The target is a bacterial DUF1858 domain-containing protein.

Target sequence: MQEPGETQPETSGTNKVNITKEMTTGEVTEKYPATREVFSKHFGKSCFDCPAFGTEDVNLACMMHNTDVEMFVSELIEAAQKELDSKAS

Starting nanobody, numbered sequentially along the chain: QVQLQESGGGLVQAGGSLRLSCAASGSTSNISAMGWYRQAPGKEREFVATILIRGNTDYADSVKGRFTISRDNAKNTVYLQMNSLKPEDTAVYYCAVYSALYPGSSDYYQYWGQGTQVTVSS

This is the structural model for those sequences.
Amino acid sequence: MQEPGETQPETSGTNKVNITKEMTTGEVTEKYPATREVFSKHFGKSCFDCPAFGTEDVNLACMMHNTDVEMFVSELIEAAQKELDSKAS
Amino acid sequence: QVQLQESGGGLVQAGGSLRLSCAASGSTSNISAMGWYRQAPGKEREFVATILIRGNTDYADSVKGRFTISRDNAKNTVYLQMNSLKPEDTAVYYCAVYSALYPGSSDYYQYWGQGTQVTVSS
């Protein structure tokens, strides 16, 4: 069997971050602790002290905080992926 | 279809208190959250407080400890108790309601009230 020379990382997607707007804010931050910085940036530093945090889905939380959900999820994924990449190195 | 009726705005001295009310009517069975927002002249509308239908609350940093959001379980009415008011709190305050498209949905309609003026004089 012939192995071709490959220049691209075949494992770039094996540590795939799974974040969707249907997940709760609690599920996201528990699974991906680095995403807490994204929540603080957009929702305020004290958002984790509020009783509501962790129980609503990301979509509702974004709507409540006047935050574009697609941009927010993209930032969550970026922070989570950065954390996973740093652990793999 | 959700209709919102706001009340309770007005003029108050710094350090004083006001209580805003917002009554929701119409198709209210899928309401998931209610909240208050404000817009000062020349500024964008900003988050003030929200309450989930289960009662969990959230506040902007700038009002935490001074404002309290609450809900009447028997009515679809949300309140904002505003204490220790500052001139910086002067704005039009808007009620918002978030209604799930269907039971269990993570997609929502958003409805807005017409706004009520709060003016805090020094």

All structures and outcomes here come from computation, not from measurements of binding.

## Variant 1

Q: In the binder's CDR2, Asn56 rests against target Pro51 and Ala52, hydrogen-bonding to the Pro51 backbone. Binder Asp58 contacts target Cys50 and hydrogen-bonds to His65. What does Asn56Arg/Asp58Thr do?

A: Predicted binding is weaker, so the starting design remains the incumbent. Arg56 gains a salt bridge to target Glu56, but Thr58 only grazes His65, and binder Thr57 and Lys64 lose backbone hydrogen bonds with the target. Either substitution could be responsible.

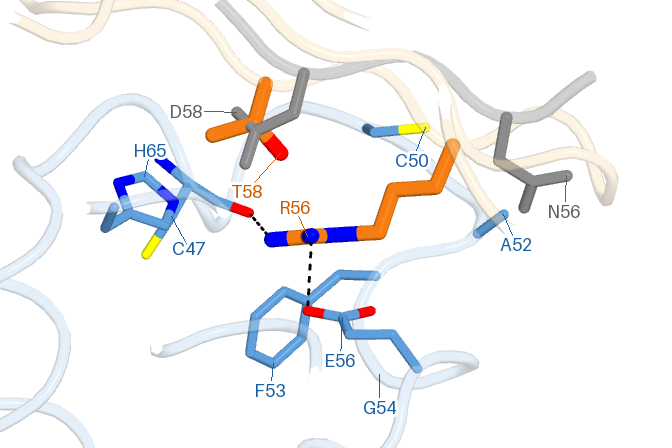
Asn56Arg/Asp58Thr near target Cys50, Glu56 and His65, with old side chains gray, new ones orange and target residues blue. Only one of the repeated predictions is pictured each time, with dashes for its possible hydrogen bonds; the text follows the consensus of the predictions, so the two can differ.

## Variant 2

Q: Binder Thr50 and Leu52, in CDR2, both touch target Met64, and Leu52 also meets Ala52 and Glu56. How does Thr50Leu/Leu52Tyr fare?

A: The pair is predicted to weaken binding greatly and is discarded. No reliable complex emerges. Two larger side chains may crowd Met64, though that is only a guess.

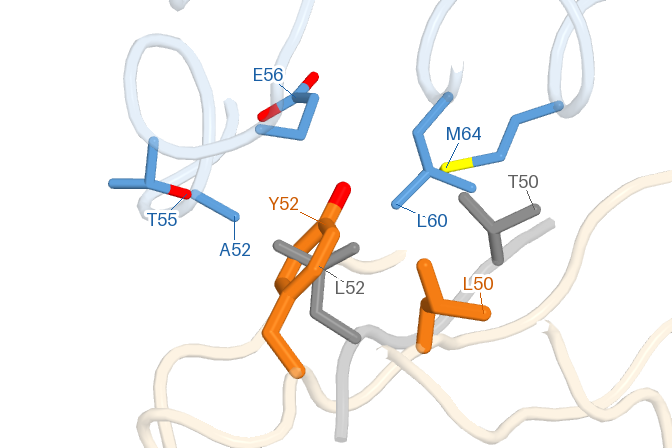
Thr50Leu/Leu52Tyr beside target Ala52, Glu56 and Met64.

## Variant 3

Q: In CDR3, binder Tyr98 lies against target Leu60, Met63 and Met64, while binder Gln110 just brushes Met63. What follows from Tyr98Phe/Gln110Arg?

A: Predicted binding is stronger, and this becomes the incumbent. Phe98 keeps all three contacts, and Arg110 hydrogen-bonds to target Asn66 and the Met63 backbone. Removing a hydroxyl may suit the nonpolar patch, and the new bonds may help, but the two effects cannot be separated.

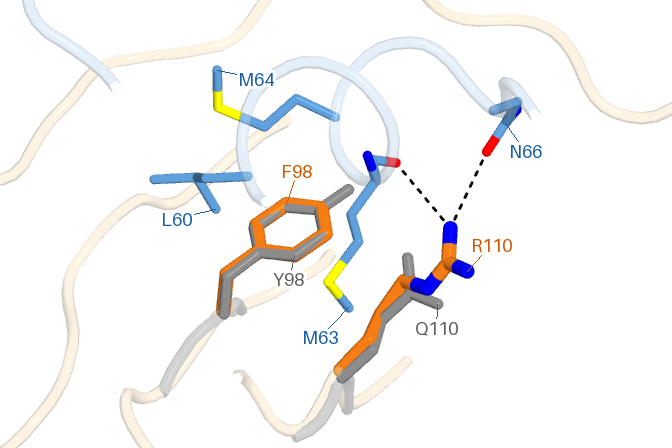
Tyr98Phe/Gln110Arg with target Leu60, Met63, Met64 and Asn66.

## Variant 4

Q: Binder Phe98 covers target Leu60, Met63 and Met64. What is the effect of Phe98Val?

A: It is predicted to weaken binding, and Phe98 stays. Valine touches Leu60 and Met63 but not Met64. Although binder Ala33 picks up Met64, the smaller side chain probably leaves the patch less well filled.

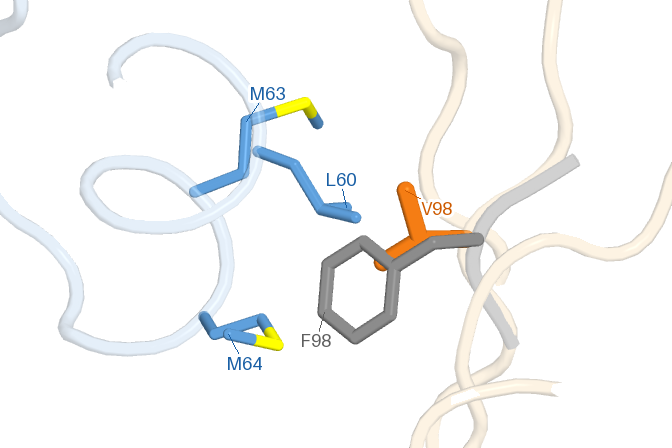
Phe98Val against target Leu60, Met63 and Met64.

## Variant 5

Q: Binder Leu52 sits against target Ala52, Glu56 and Met64. What happens with Leu52Arg?

A: Predicted binding is stronger, and Arg52 is carried forward. It still lies along Glu56 and Met64 and adds a salt bridge to Glu56, so it likely supplies both packing and charge pairing. Elsewhere, binder Lys64 pairs with target Asp49, while binder Asn56 and Thr57 lose their hydrogen bonds to the target backbone.

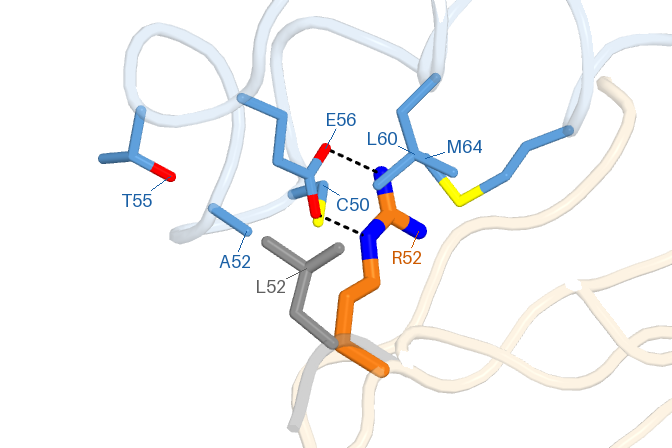
Leu52Arg among target Ala52, Glu56 and Met64.

## Variant 6

Q: Binder Asp58 touches target Cys50 and hydrogen-bonds to His65. How does Asp58Arg compare?

A: Predicted binding is much weaker, so Asp58 is retained. Arg58 keeps Cys50 but trades the His65 bond for a salt bridge to target Glu56, and binder Arg52 leaves Met64. The lost bond and competition between two arginines for one carboxylate are plausible causes.

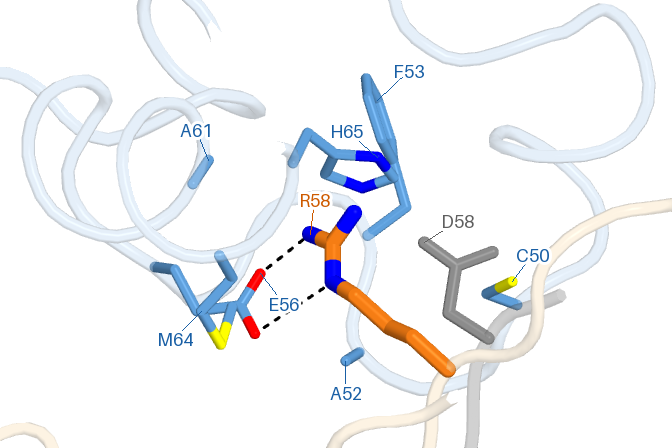
Asp58Arg near target Cys50, Glu56 and His65.

## Variant 7

Q: Binder Asp58 contacts target Cys50 and His65. In CDR3, binder Ser106 touches target Asp57 and hydrogen-bonds through its backbone to Asn59. What does Asp58Asn/Ser106Pro do?

A: Together they are predicted to weaken binding sharply, and neither is kept. The binder has no dependable placement. Asparagine removes a charge and proline restricts the backbone, but this variant cannot say which matters.

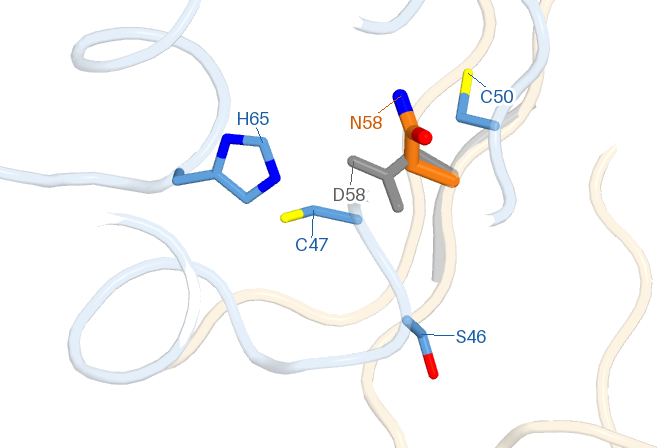
Asp58Asn, laid onto the incumbent's pose, near target Cys50 and His65.

## Variant 8

Q: Binder Arg52 forms a salt bridge with target Glu56 and lies against Met64. What comes of Arg52Tyr?

A: Predicted binding is far weaker, and the incumbent stands. The ring contacts Glu56, Leu60 and Met64 but cannot form the salt bridge, and binder Arg45 loses its backbone hydrogen bond to target Asn66. Aromatic bulk appears to be a poor substitute for a flexible, charged chain.

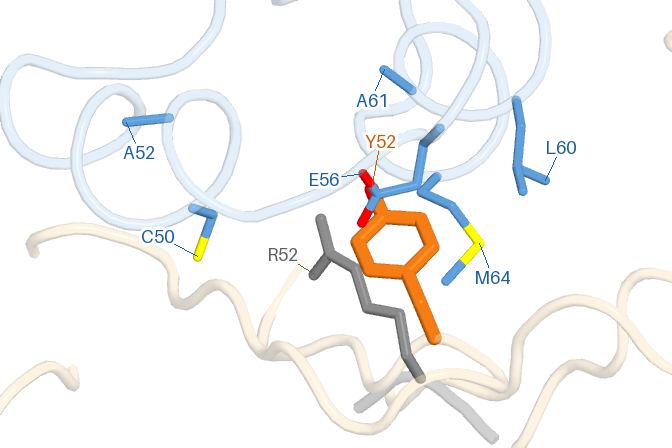
Arg52Tyr beside target Glu56, Leu60 and Met64.

## Variant 9

Q: Binder Asn56 now touches only target Ala52. What does Asn56Asp change?

A: This substitution is predicted to strengthen binding and joins the incumbent. Asp56 rests on both Pro51 and Ala52, and binder Arg52 also reaches Ala52. No new bond to the target explains the gain, though the negative charge might help position nearby Arg52.

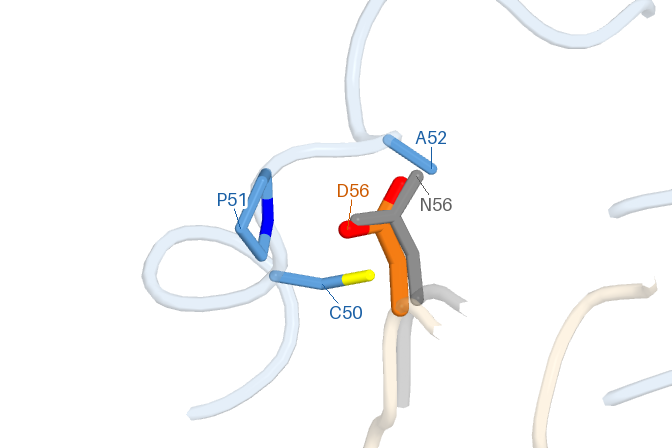
Asn56Asp next to target Pro51 and Ala52.

## Variant 10

Q: Binder Arg52 now lies along target Ala52, Glu56 and Met64, with its salt bridge to Glu56. How does Arg52Lys fare?

A: Predicted binding is much weaker, so arginine stays. Lysine keeps the salt bridge and Met64 contact and hydrogen-bonds to target Thr55, but loses the packing against Ala52 and Glu56. Binder Asp56 and Asp58 also slip off Pro51 and Cys50, respectively. Arginine's broad, flat end seems to matter beyond its charge.

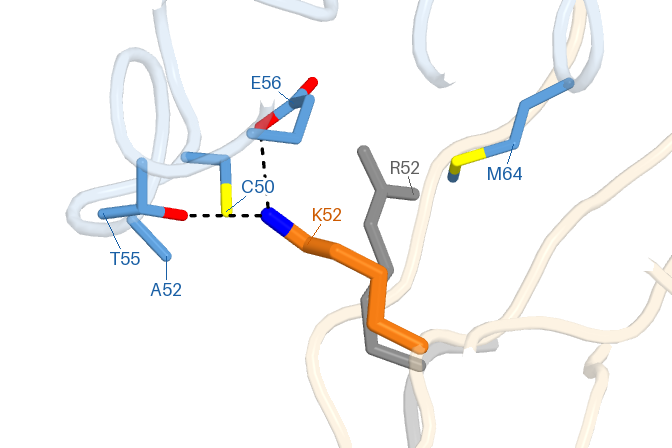
Arg52Lys with target Ala52, Thr55, Glu56 and Met64.

## Variant 11

Q: Binder Phe98 covers target Leu60, Met63 and Met64, and binder Ser106 contacts target Asp57 and Asn59. What is the result of Phe98Ala/Ser106Gln?

A: The combination is predicted to weaken binding severely and is dropped. The modelled complex is too uncertain to interpret. Losing the ring is a reasonable suspect, given the valine result, but Gln106 may contribute.

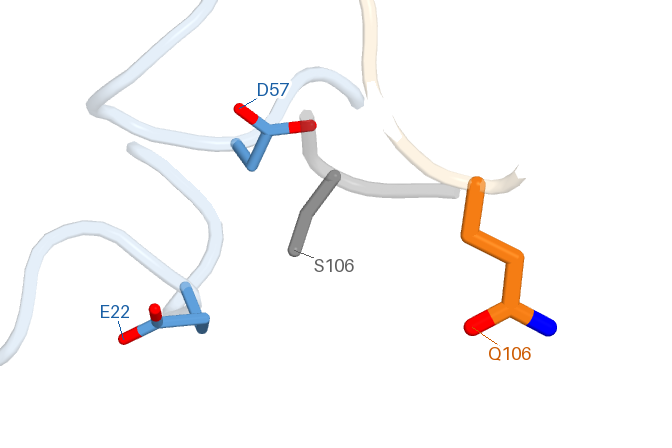
Ser106Gln, laid onto the incumbent's pose, near target Glu22 and Asp57.

## Variant 12

Q: Binder Tyr108, in CDR3, hydrogen-bonds to target Asp57 and leans on Asp57, Leu60 and Met63. What does Tyr108Ser do?

A: Predicted binding is far weaker, and Tyr108 remains. Serine reaches only Met63, and binder Ser106 loses its hold on Asp57 and Asn59. A small polar residue probably leaves Leu60 less covered and the loop poorly supported.

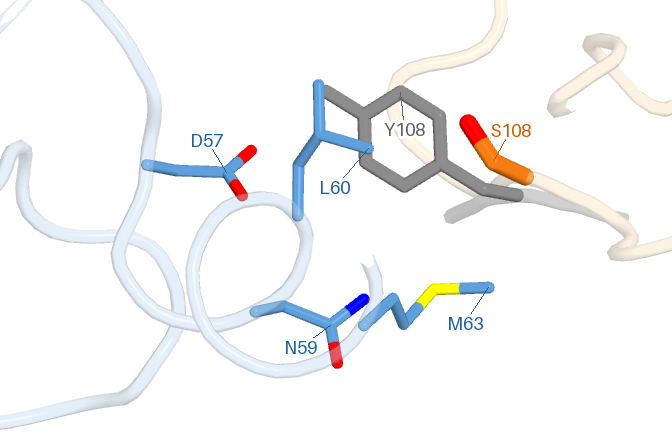
Tyr108Ser facing target Asp57, Leu60 and Met63.

## Variant 13

Q: Binder Arg52 spans target Ala52, Glu56 and Met64 and pairs its charge with Glu56. What about Arg52Asn?

A: It is predicted to weaken binding substantially and is not adopted. Asn52 makes only a hydrogen bond to Glu56, and binder Lys64 loses its salt bridge to target Asp49. Despite new contacts elsewhere, asparagine seems too short and polar to replace arginine's packing.

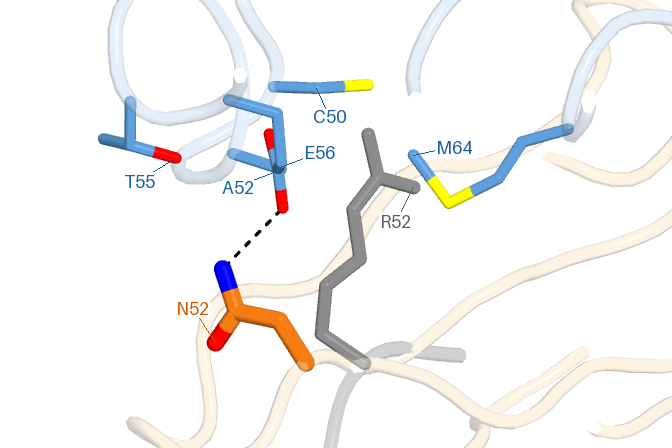
Arg52Asn near target Ala52, Glu56 and Met64.

## Variant 14

Q: Binder Asp56 touches target Pro51 and Ala52. Binder Tyr108 hydrogen-bonds to target Asp57 and contacts Leu60 and Met63. How does Asp56Gln/Tyr108Ile compare?

A: Predicted binding is about the same, so the incumbent is unchanged. Gln56 keeps both contacts, while Ile108 touches only Leu60. Nonpolar cover of Leu60, which serine lacked, may matter more than the Asp57 bond, although one substitution could be offsetting the other.

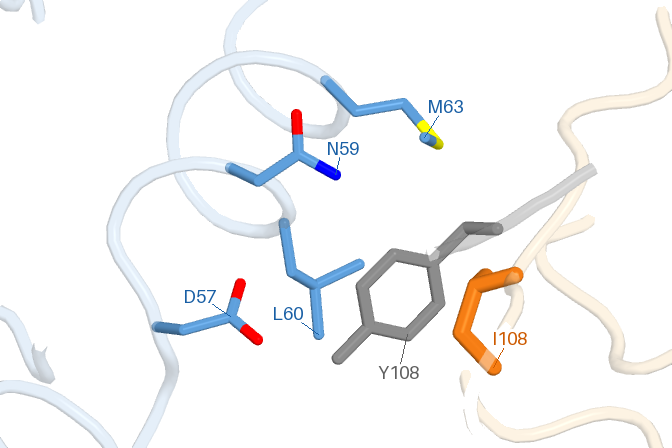
Tyr108Ile beside target Asp57, Leu60 and Met63.

## Variant 15

Q: Binder Ser106 touches target Asp57 and makes a backbone hydrogen bond to Asn59. What does Ser106Pro do alone?

A: Predicted binding is much weaker, and serine is kept. No trustworthy arrangement is found. Proline lacks a backbone NH and may distort the loop or disrupt the Asn59 bond. It could account for the Asp58Asn/Ser106Pro result, leaving the effect of Asn58 unknown.

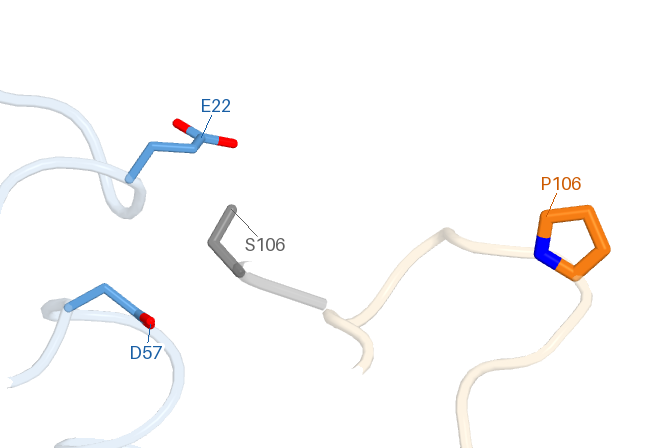
Ser106Pro, laid onto the incumbent's pose, near target Glu22 and Asp57.

## Variant 16

Q: Binder Phe98 sits on target Leu60, Met63 and Met64. What follows from Phe98Trp?

A: Tryptophan is predicted to weaken binding markedly, so Phe98 stays. It touches both methionines but loses Leu60, and binder Ala33, Arg52 and Tyr108 each give up a contact. The larger ring probably fits poorly and displaces its neighbors.

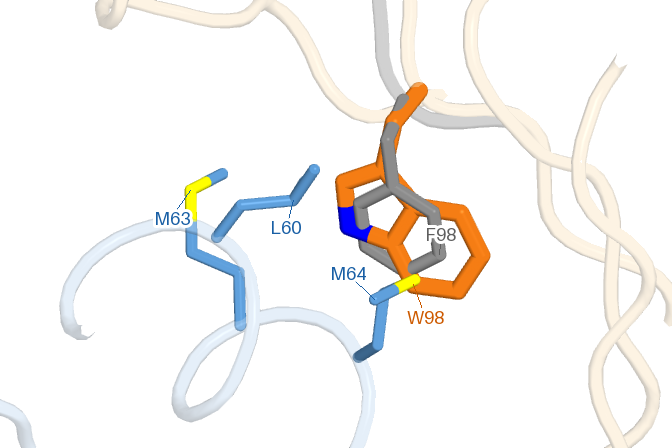
Phe98Trp against target Leu60, Met63 and Met64.

## What the target wants

The best design carries Leu52Arg/Asn56Asp/Tyr98Phe/Gln110Arg. Its modelled interface is confident, and its predicted binding is far stronger than the starting design's.

Final sequence: QVQLQESGGGLVQAGGSLRLSCAASGSTSNISAMGWYRQAPGKEREFVATIRIRGDTDYADSVKGRFTISRDNAKNTVYLQMNSLKPEDTAVYYCAVFSALYPGSSDYYRYWGQGTQVTVSS

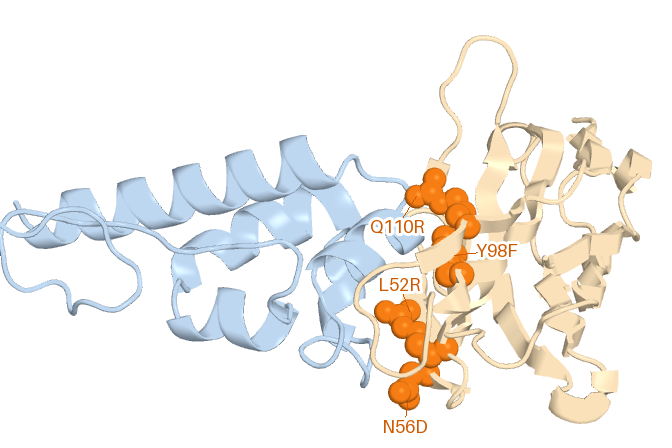
The final complex, with the target pale blue, the binder pale orange and side chains that differ from the start as orange spheres.

The predictions favor closely fitted nonpolar cover for target Leu60, Met63 and Met64. Phenylalanine suits binder position 98 better than smaller valine or larger tryptophan. Position 108 appears to need a sizeable hydrophobic side chain: tyrosine, or perhaps isoleucine.

In CDR2, they favor arginine at 52, which both packs and pairs with target Glu56, and aspartate at 58, bonded to His65. At 56, aspartate beats asparagine, and glutamine may be tolerated. Ser106 preserves the backbone bond to target Asn59. Arg110 makes no contact in the final model, so its value is uncertain.

Binder framework residues also contribute, though none was varied: Tyr37 meets target Met64, Phe47 meets His65, Asp61 bonds to Lys45 and Ser46, and Lys64 pairs with Asp49.

The predictions argue against lysine, asparagine or tyrosine at binder position 52, arginine at 58, proline at 106 and serine at 108. A salt bridge to target Glu56 does not appear to compensate for losing the fit around it.